# Mutating a nanobody against the phosphocarrier protein HPr

A surface that mixes hydrophobic and charged side chains poses a double problem: a binder must cover the former without stranding the latter away from water or beside a like charge. The site studied here, on the phosphocarrier protein HPr from Borreliaceae, was such a surface, with helices and loops presenting leucine, phenylalanine and valine among lysine, arginine and glutamate.

Target sequence: MVKKEATIKAINGLHVRPASTFVKRAKEYISDVSIEADGKSVSGKSLFRLQTLELSVGKKLLVCADGADEERAANELAELIESFKE

Starting nanobody (VHH): QVQLVESGGGLVQAGGSLRLSCAASGYTLSTYDMGWYRQAPGKERELVAGIRVSDGSTYYADSVKGRFTISRDNAKNTVYLQMNSLKPEDTAVYYCAAFGRYDDAYAYWGQGTQVTVSS

In silico complex, binder last:
């Protein structure tokens, strides 16, 4: 398992549009993907559950990947999260 | 194909209550995670309440906790949002959303119902 910290840069947080983009990308990895924030952990491959974390701008989270491509998944998904601007 | 229809919106004075309904045809809502979203003018659509298919547990955004209650009536194939102690900032179009089992990255949306809270 690899854990990578990311900070929400999108001014509107990880709202439904960027969250959908994240989930689509996360599903392309073999690894199980989860997001940890505020003592909660949810699947990074579920749009509904991801949005229950209320990830507003400036919030820190962990991208957790466990599987054959865990290092690439955690790194690339953390970069994707930080790439959202709106 | 899921078809969702919201109803129950309208104009209400601050402090008042409304109950929104989301009904589906052609599909059984009890097999979906369901959410209520809202979108105010000039803002992004935000999740305000959700209910999980697996155990019926609920989620509420901090802005509505203690005021809004989501519930599911499987016999009527309907999900509700009870909105109490309404504030002008609750003014928005409210959408229900169903999250498909096989396409977790995609939500099915209703057409929305307008809620207007006057001061």
């Amino acid at each position: 398992m690899v854990k990578k910290e990311a900070t929400i840069k999108a001014i509107n947080g990880l709202h439904v549009r960027p969250a959908s983009t994240f989930v689509k990308r996360a599903k392309e990895y073999i690894s199980d993907v989860s997001i940890e924030a505020d003592g909660k952990s949810v699947s990074g491959k579920s749009l509904f559950r991801l949005q229950t974390l209320e990830l507003s701008v400036g919030k820190k989270l962990l991208v957790c990947a466990d599987g054959a491509d865990e290092e690439r998944a955690a790194n690339e998904l953390a970069e994707l999260i930080e790439s959202f601007k709106e | 194909q899921v078809q969702l229809v919201e109803s129950g919106g309208g104009l209400v004075q601050a402090g008042g209550s409304l109950r929104l309904s989301c009904a589906a045809s052609g599909y059984t809502l009890s097999t979906y995670d369901m959410g209520w979203y809202r979108q105010a003018p000039g803002k992004e659509r935000e999740l305000v309440a959700g209910i999980r298919v697996s155990d019926g547990s609920t989620y509420y955004a901090d802005s509505v906790k203690g005021r809004f209650t989501i519930s599911r009536d499987n016999a009527k194939n309907t999900v509700y949002l009870q909105m109490n102690s309404l504030k002008p900032e609750d003014t928005a179009v409210y959408y229900c959303a169903a999250f498909g089992r096989y396409d977790d990255a995609y939500a099915y949306w209703g057409q929305g119902t307008q809620v207007t809270v006057s001061s």

All structures and binding outcomes were computational predictions, and none was measured experimentally. Each mutant was built on the current lead, initially the starting nanobody, and compared with it. Numbering is sequential along each chain, not by an antibody scheme. Target residues are marked as HPr's, and all others belong to the nanobody.

## D33N + G50P + R52K

Asp33 in CDR1 and Arg52 in CDR2 rested against HPr Phe48, which Gly50 only grazed. Arg52 also lay near the like charge of HPr Arg49. The mutant was predicted to engage HPr far less tightly than the current lead and was discarded. It could not be placed reliably. Proline may have distorted the strand beside HPr Phe48, while lysine would have preserved the repulsion.

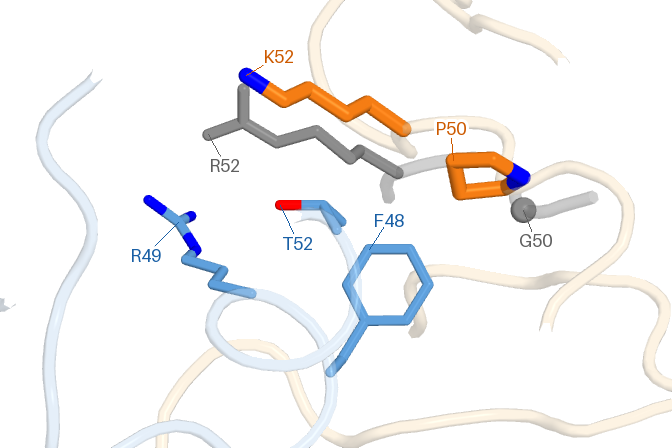
R52K and G50P near HPr Phe48, Arg49 and Thr52, with old side chains gray, new ones orange and target residues blue. Dashes in these pictures mark polar contacts in a single prediction; a bond that most other predictions lack is treated as absent in the text.

## D33T + D104S + Y106K

Asp33 contacted HPr Phe48. In CDR3, Asp104 formed a backbone-to-backbone hydrogen bond with HPr Leu47, which Tyr106 brushed. Versus the current lead, predicted binding was far worse, and no dependable pose emerged. Removing acids and adding a lysine probably suited this lysine- and arginine-bearing surface poorly.

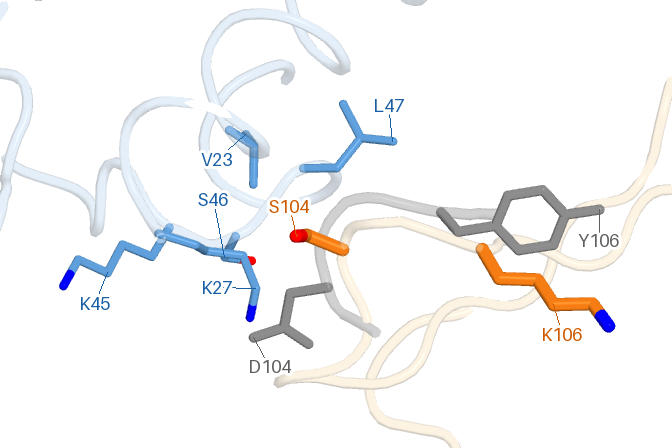
D104S and Y106K, overlaid on the earlier pose, near HPr Lys45, Ser46 and Leu47.

## Y59W + D104E + A105S

Tyr59 in CDR2 lay against HPr Thr52 and Glu54, hydrogen-bonding to the latter, and Asp104 held the backbone of HPr Leu47. Ala105 touched HPr Val23 and Lys24 and bonded through its backbone to HPr Ser20. The combination was beneficial for predicted binding and became the current lead.

Trp59 covered the same residues but hydrogen-bonded to the backbone of HPr Thr52. Glu104 kept its backbone bond and added packing and a hydrogen bond with HPr Ser46. Ser105 retained the packing but lost the bond to HPr Ser20. The broader ring and the new contact at HPr Ser46 may both have helped.

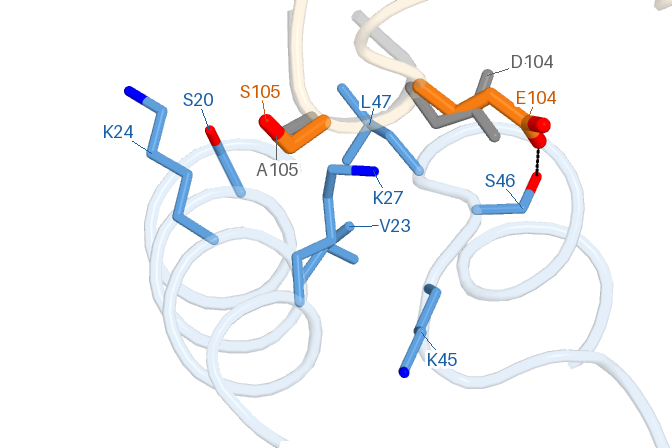
A105S and D104E near HPr Ser20, Val23, Lys24, Ser46 and Leu47.

## D33V + R52Q + Y102N

Asp33 and Arg52 flanked HPr Phe48, with Arg52 still close to HPr Arg49, and Tyr102 skimmed HPr Lys27. With these mutations, the nanobody ended up binding better in the prediction, and all were carried forward.

Val33 offered HPr Phe48 a nonpolar neighbour, Gln52 hydrogen-bonded to HPr Arg49, and Asn102 made no lasting contact. Glu104 gained a salt bridge to HPr Arg49, Arg45 reached HPr Val16, and Ser105 exchanged its contact with HPr Lys24 for a hydrogen bond to HPr Lys27. Relief of charge repulsion and better hydrophobic matching were plausible, though inseparable, causes.

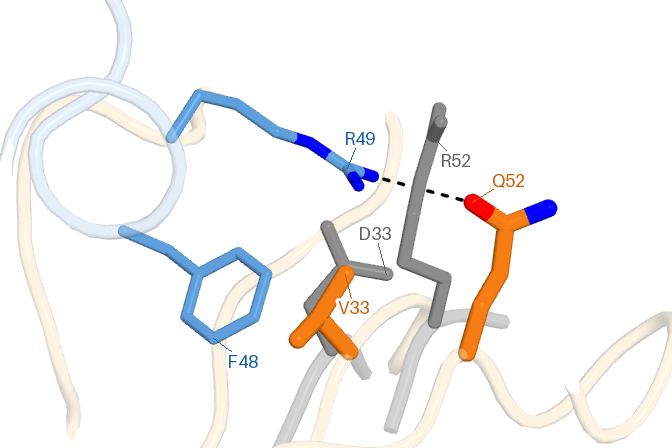
R52Q and D33V beside HPr Phe48 and Arg49.

## V33A + F99N + S105N

Val33 touched HPr Phe48, Phe99 in CDR3 covered HPr Leu47 and Phe48, and Ser105 contacted HPr Val23 and Lys27. In predicted binding, this mutant was far inferior to the current lead and was dropped. Its position was uncertain, perhaps because alanine and asparagine left the hydrophobic pair poorly covered.

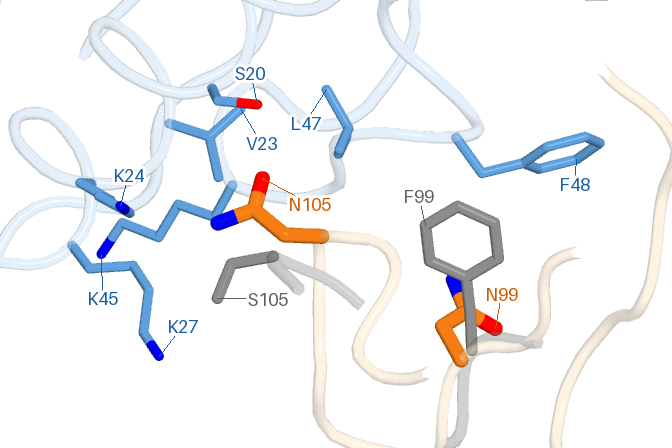
S105N and F99N, overlaid on the earlier pose, near HPr Val23, Lys27, Leu47 and Phe48.

## V33D + W59Y + S105D

Val33 met HPr Phe48, Trp59 covered HPr Thr52 and Glu54, and Ser105 hydrogen-bonded to HPr Lys27. HPr was predicted to find this mutant a far looser partner, so the current lead stood.

The pose shifted. Asp33 and Tyr59 resumed their original contacts, but Asp105 only grazed HPr Lys24. The salt bridge from Asp103 to HPr Lys27 disappeared, as did the hydrogen bond from Glu104 to HPr Ser46. Besides reversing earlier mutations, the mutant placed a third consecutive acid in CDR3, which may have unsettled the loop.

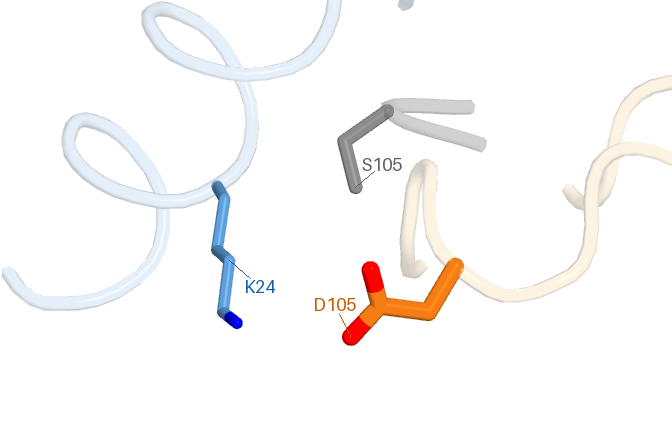
S105D near HPr Lys24, with the previous nanobody overlaid on the new pose.

## Y32D + W59N

Tyr32 in CDR1 lightly touched HPr Arg49, while Trp59 lay on HPr Thr52 and Glu54. The mutant was modelled as engaging HPr far less tightly than the current lead and was rejected. No credible pose was found, possibly because small polar groups could not replace the surface of the aromatic rings.

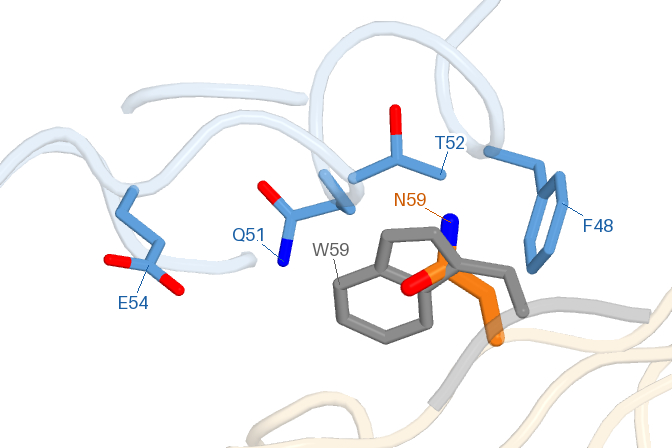
W59N near HPr Gln51, Thr52 and Glu54.

## F99M + D103G + E104G

Phe99 covered HPr Leu47 and Phe48, Asp103 paired with HPr Lys27, and Glu104 engaged HPr Ser46, Leu47 and Arg49. Against the current lead, computed binding was far worse, with no trustworthy pose. Adjacent glycines removed the acidic groups and probably loosened CDR3, so methionine could not be judged separately.

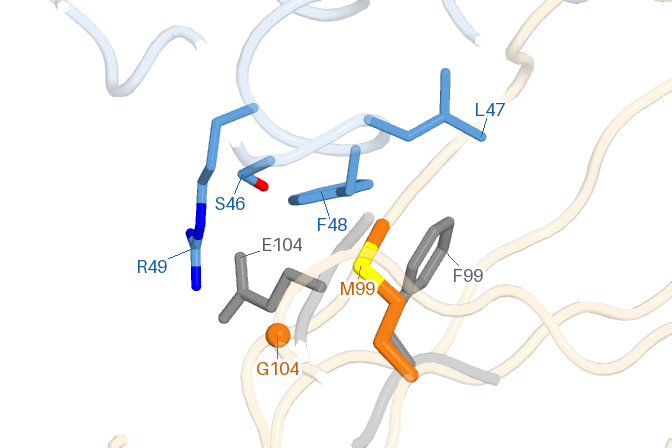
E104G and F99M, overlaid on the earlier pose, near HPr Ser46, Leu47, Phe48 and Arg49.

## T31I + G100T

Neither Thr31 in CDR1 nor Gly100 in CDR3 made persistent contact with HPr. The pair was beneficial for predicted binding and became the current lead.

The new residues made no steady contact either. Elsewhere, Tyr32 gained a hydrogen bond to HPr Ser46, and Ser105 regained HPr Ser20 and Lys24 while losing its bond to HPr Lys27. The Glu104 salt bridge and the Arg45 contact also lapsed. These exchanges did not clearly explain the gain, although β-branched residues may have restrained the loops.

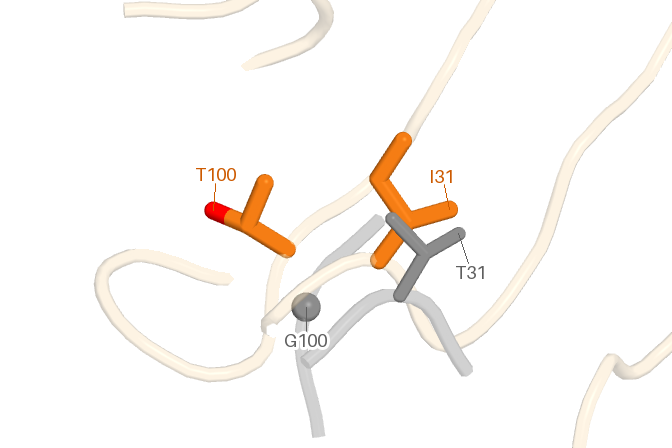
T31I and G100T, with no HPr residue close enough to be drawn.

## Y32F + S105N + A107P

Tyr32 hydrogen-bonded to HPr Ser46, Ser105 contacted HPr Ser20, Val23 and Lys24, and Ala107 brushed HPr Leu47. The mutated nanobody ended up with worse predicted binding and was not kept.

Phe32, lacking the hydroxyl, lost its contact. Asn105 kept HPr Ser20 and Val23 but not Lys24, and Pro107 remained peripheral. Glu104 also let go of HPr Ser46, and losing these bonds to the serine probably outweighed a new backbone bond from Asp62 to HPr Glu54.

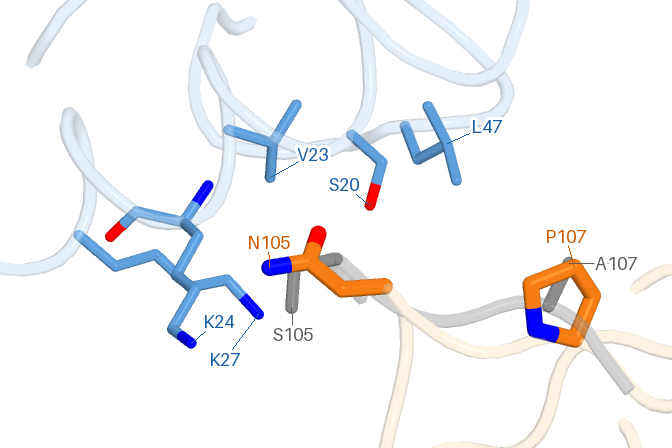
S105N and A107P near HPr Ser20, Val23, Lys24 and Leu47.

## Y32I + F99K + D103T

Tyr32 bonded to HPr Ser46, Phe99 lay over HPr Leu47 and Phe48, and Asp103 by now only grazed HPr Lys27. The mutant was expected to bind far more weakly than the current lead, which was retained. Its placement was unresolved. Burying lysine against the hydrophobic pair would probably have been costly, and isoleucine had no hydroxyl to offer.

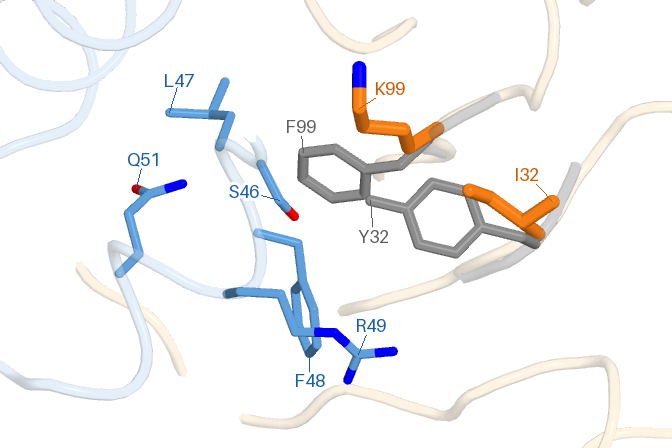
F99K and Y32I, overlaid on the earlier pose, near HPr Ser46, Leu47 and Phe48.

## Y32T + W59Q + E104W

Tyr32 and Glu104 both hydrogen-bonded to HPr Ser46, and Trp59 covered HPr Thr52 and Glu54. HPr was predicted to find this mutant a much looser partner, and it was set aside. No pose was convincing, perhaps because both partners of the serine and the ring at 59 were replaced together.

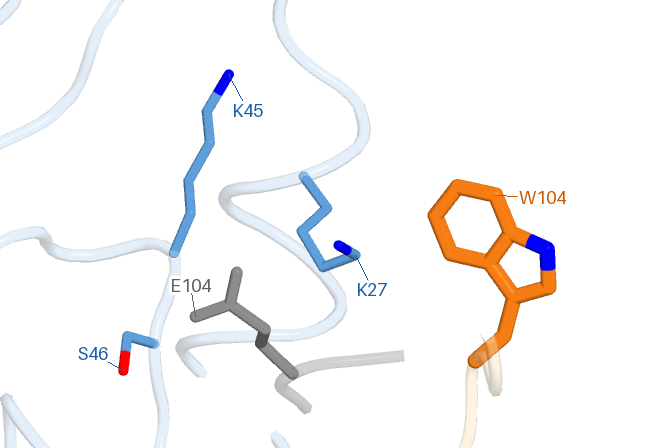
E104W, overlaid on the earlier pose, near HPr Lys27, Lys45 and Ser46.

## W59Y + R101P + E104D

Trp59 contacted HPr Thr52 and Glu54, Arg101 had no stable partner, and Glu104 held HPr Ser46 and Leu47. The mutant was predicted to engage HPr less tightly than the current lead and was not adopted.

Asp104 reproduced the glutamate's contacts, so the longer chain was not required for them. Tyr59 hydrogen-bonded to HPr Glu54 but no longer packed against it, and Pro101 made no steady contact. The smaller ring or a proline-constrained loop could have been responsible.

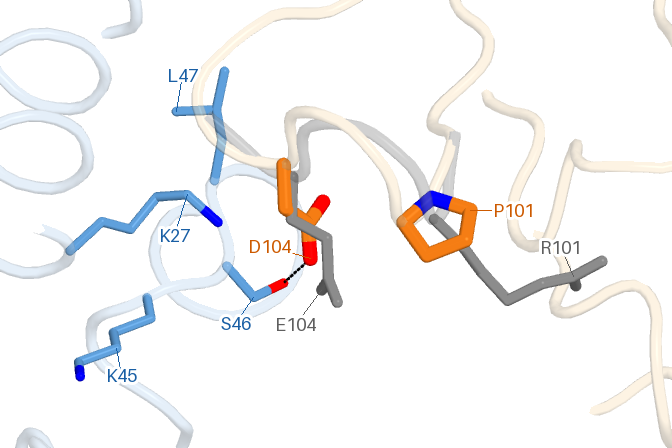
E104D and R101P near HPr Lys45, Ser46 and Leu47.

## D103E + E104A + S105N

Asp103 skimmed HPr Lys27, Glu104 held HPr Ser46 and Leu47, and Ser105 met HPr Ser20, Val23 and Lys24. Versus the current lead, modelled binding was far worse, and the mutant could not be positioned reliably. Asn105 had previously been compatible with a defined pose and D103E conserved charge, leaving the lost carboxylate at 104 as the likeliest cause.

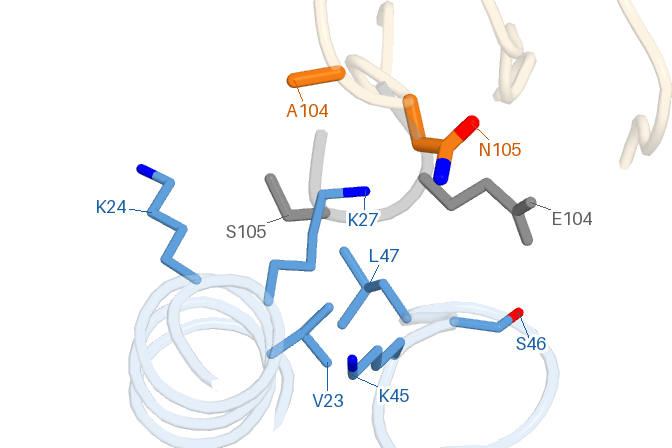
S105N and E104A, overlaid on the earlier pose, near HPr Val23, Lys24, Ser46 and Leu47.

## G50Y + A107D

Gly50 and Ala107 made only glancing contact with HPr Phe48 and Leu47, respectively. The pair was very harmful to predicted binding and was discarded.

The nanobody adopted a different pose. Tyr50 lay against HPr Phe48 and Thr52, while Asp107 hydrogen-bonded to HPr Ser46 and the backbone of HPr Leu47 and Phe48. The larger side chains probably did not fit the original arrangement, and their new contacts did not compensate.

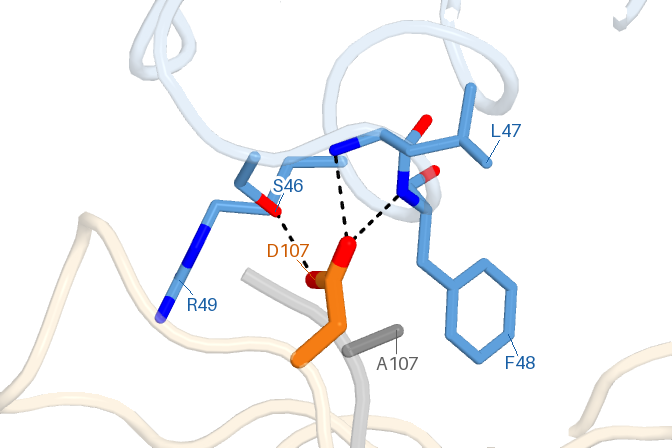
A107D near HPr Ser46, Leu47 and Phe48, with the previous nanobody overlaid on the new pose.

## V33K + G50F + F99Y

Val33, Phe99 and, marginally, Gly50 surrounded HPr Phe48, with Phe99 also touching HPr Leu47. This nanobody ended up binding far worse in the prediction and was rejected. No reliable pose emerged. Added bulk may have crowded HPr Phe48, and lysine brought positive charge toward HPr Arg49.

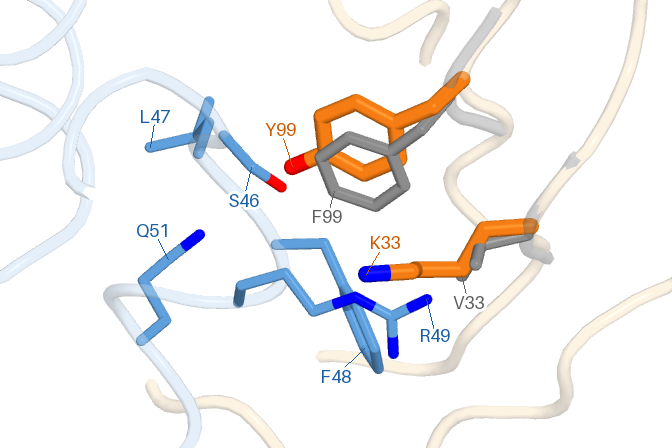
V33K and F99Y, overlaid on the earlier pose, near HPr Leu47, Phe48 and Arg49.

## The resulting nanobody

The best design carried T31I + D33V + R52Q + Y59W + G100T + Y102N + D104E + A105S. It was predicted to bind far better than the starting nanobody, with a confidently modelled interface.

Final sequence: QVQLVESGGGLVQAGGSLRLSCAASGYTLSIYVMGWYRQAPGKERELVAGIQVSDGSTWYADSVKGRFTISRDNAKNTVYLQMNSLKPEDTAVYYCAAFTRNDESYAYWGQGTQVTVSS

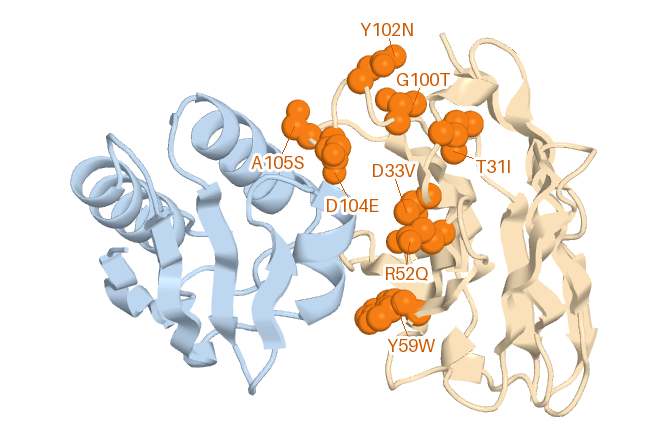
The final complex, with HPr pale blue, the nanobody pale orange and side chains that differ from the start as orange spheres.

## What HPr wants from a binder

Because mutations were always combined, these preferences remain inferences. The predictions favored nonpolar cover for HPr Leu47 and Phe48, supplied by Phe99, Val33 and the nanobody's own Leu47, with glycine leaving room at 50. Around this core, they favored a neutral hydrogen-bonding residue at 52 facing HPr Arg49, tryptophan at 59 over HPr Thr52 and Glu54, and Tyr32 and an acid at 104 for HPr Ser46. A small residue at 105 suited HPr Ser20, Val23 and Lys24, while Ile31 and Thr100 apparently helped indirectly. The unmutated framework completed the interface, with Tyr37 and Trp109 on HPr Val16, Tyr37 bonding to HPr Gln51, and Glu44 against HPr Asn12 and His15.

The predictions disfavored combinations that put positive charge near HPr Phe48 and Arg49, added bulk at 50, replaced Phe99, removed the ring at 59 or the acid at 104, or introduced proline. Extra contacts did not pay when they came with a different pose.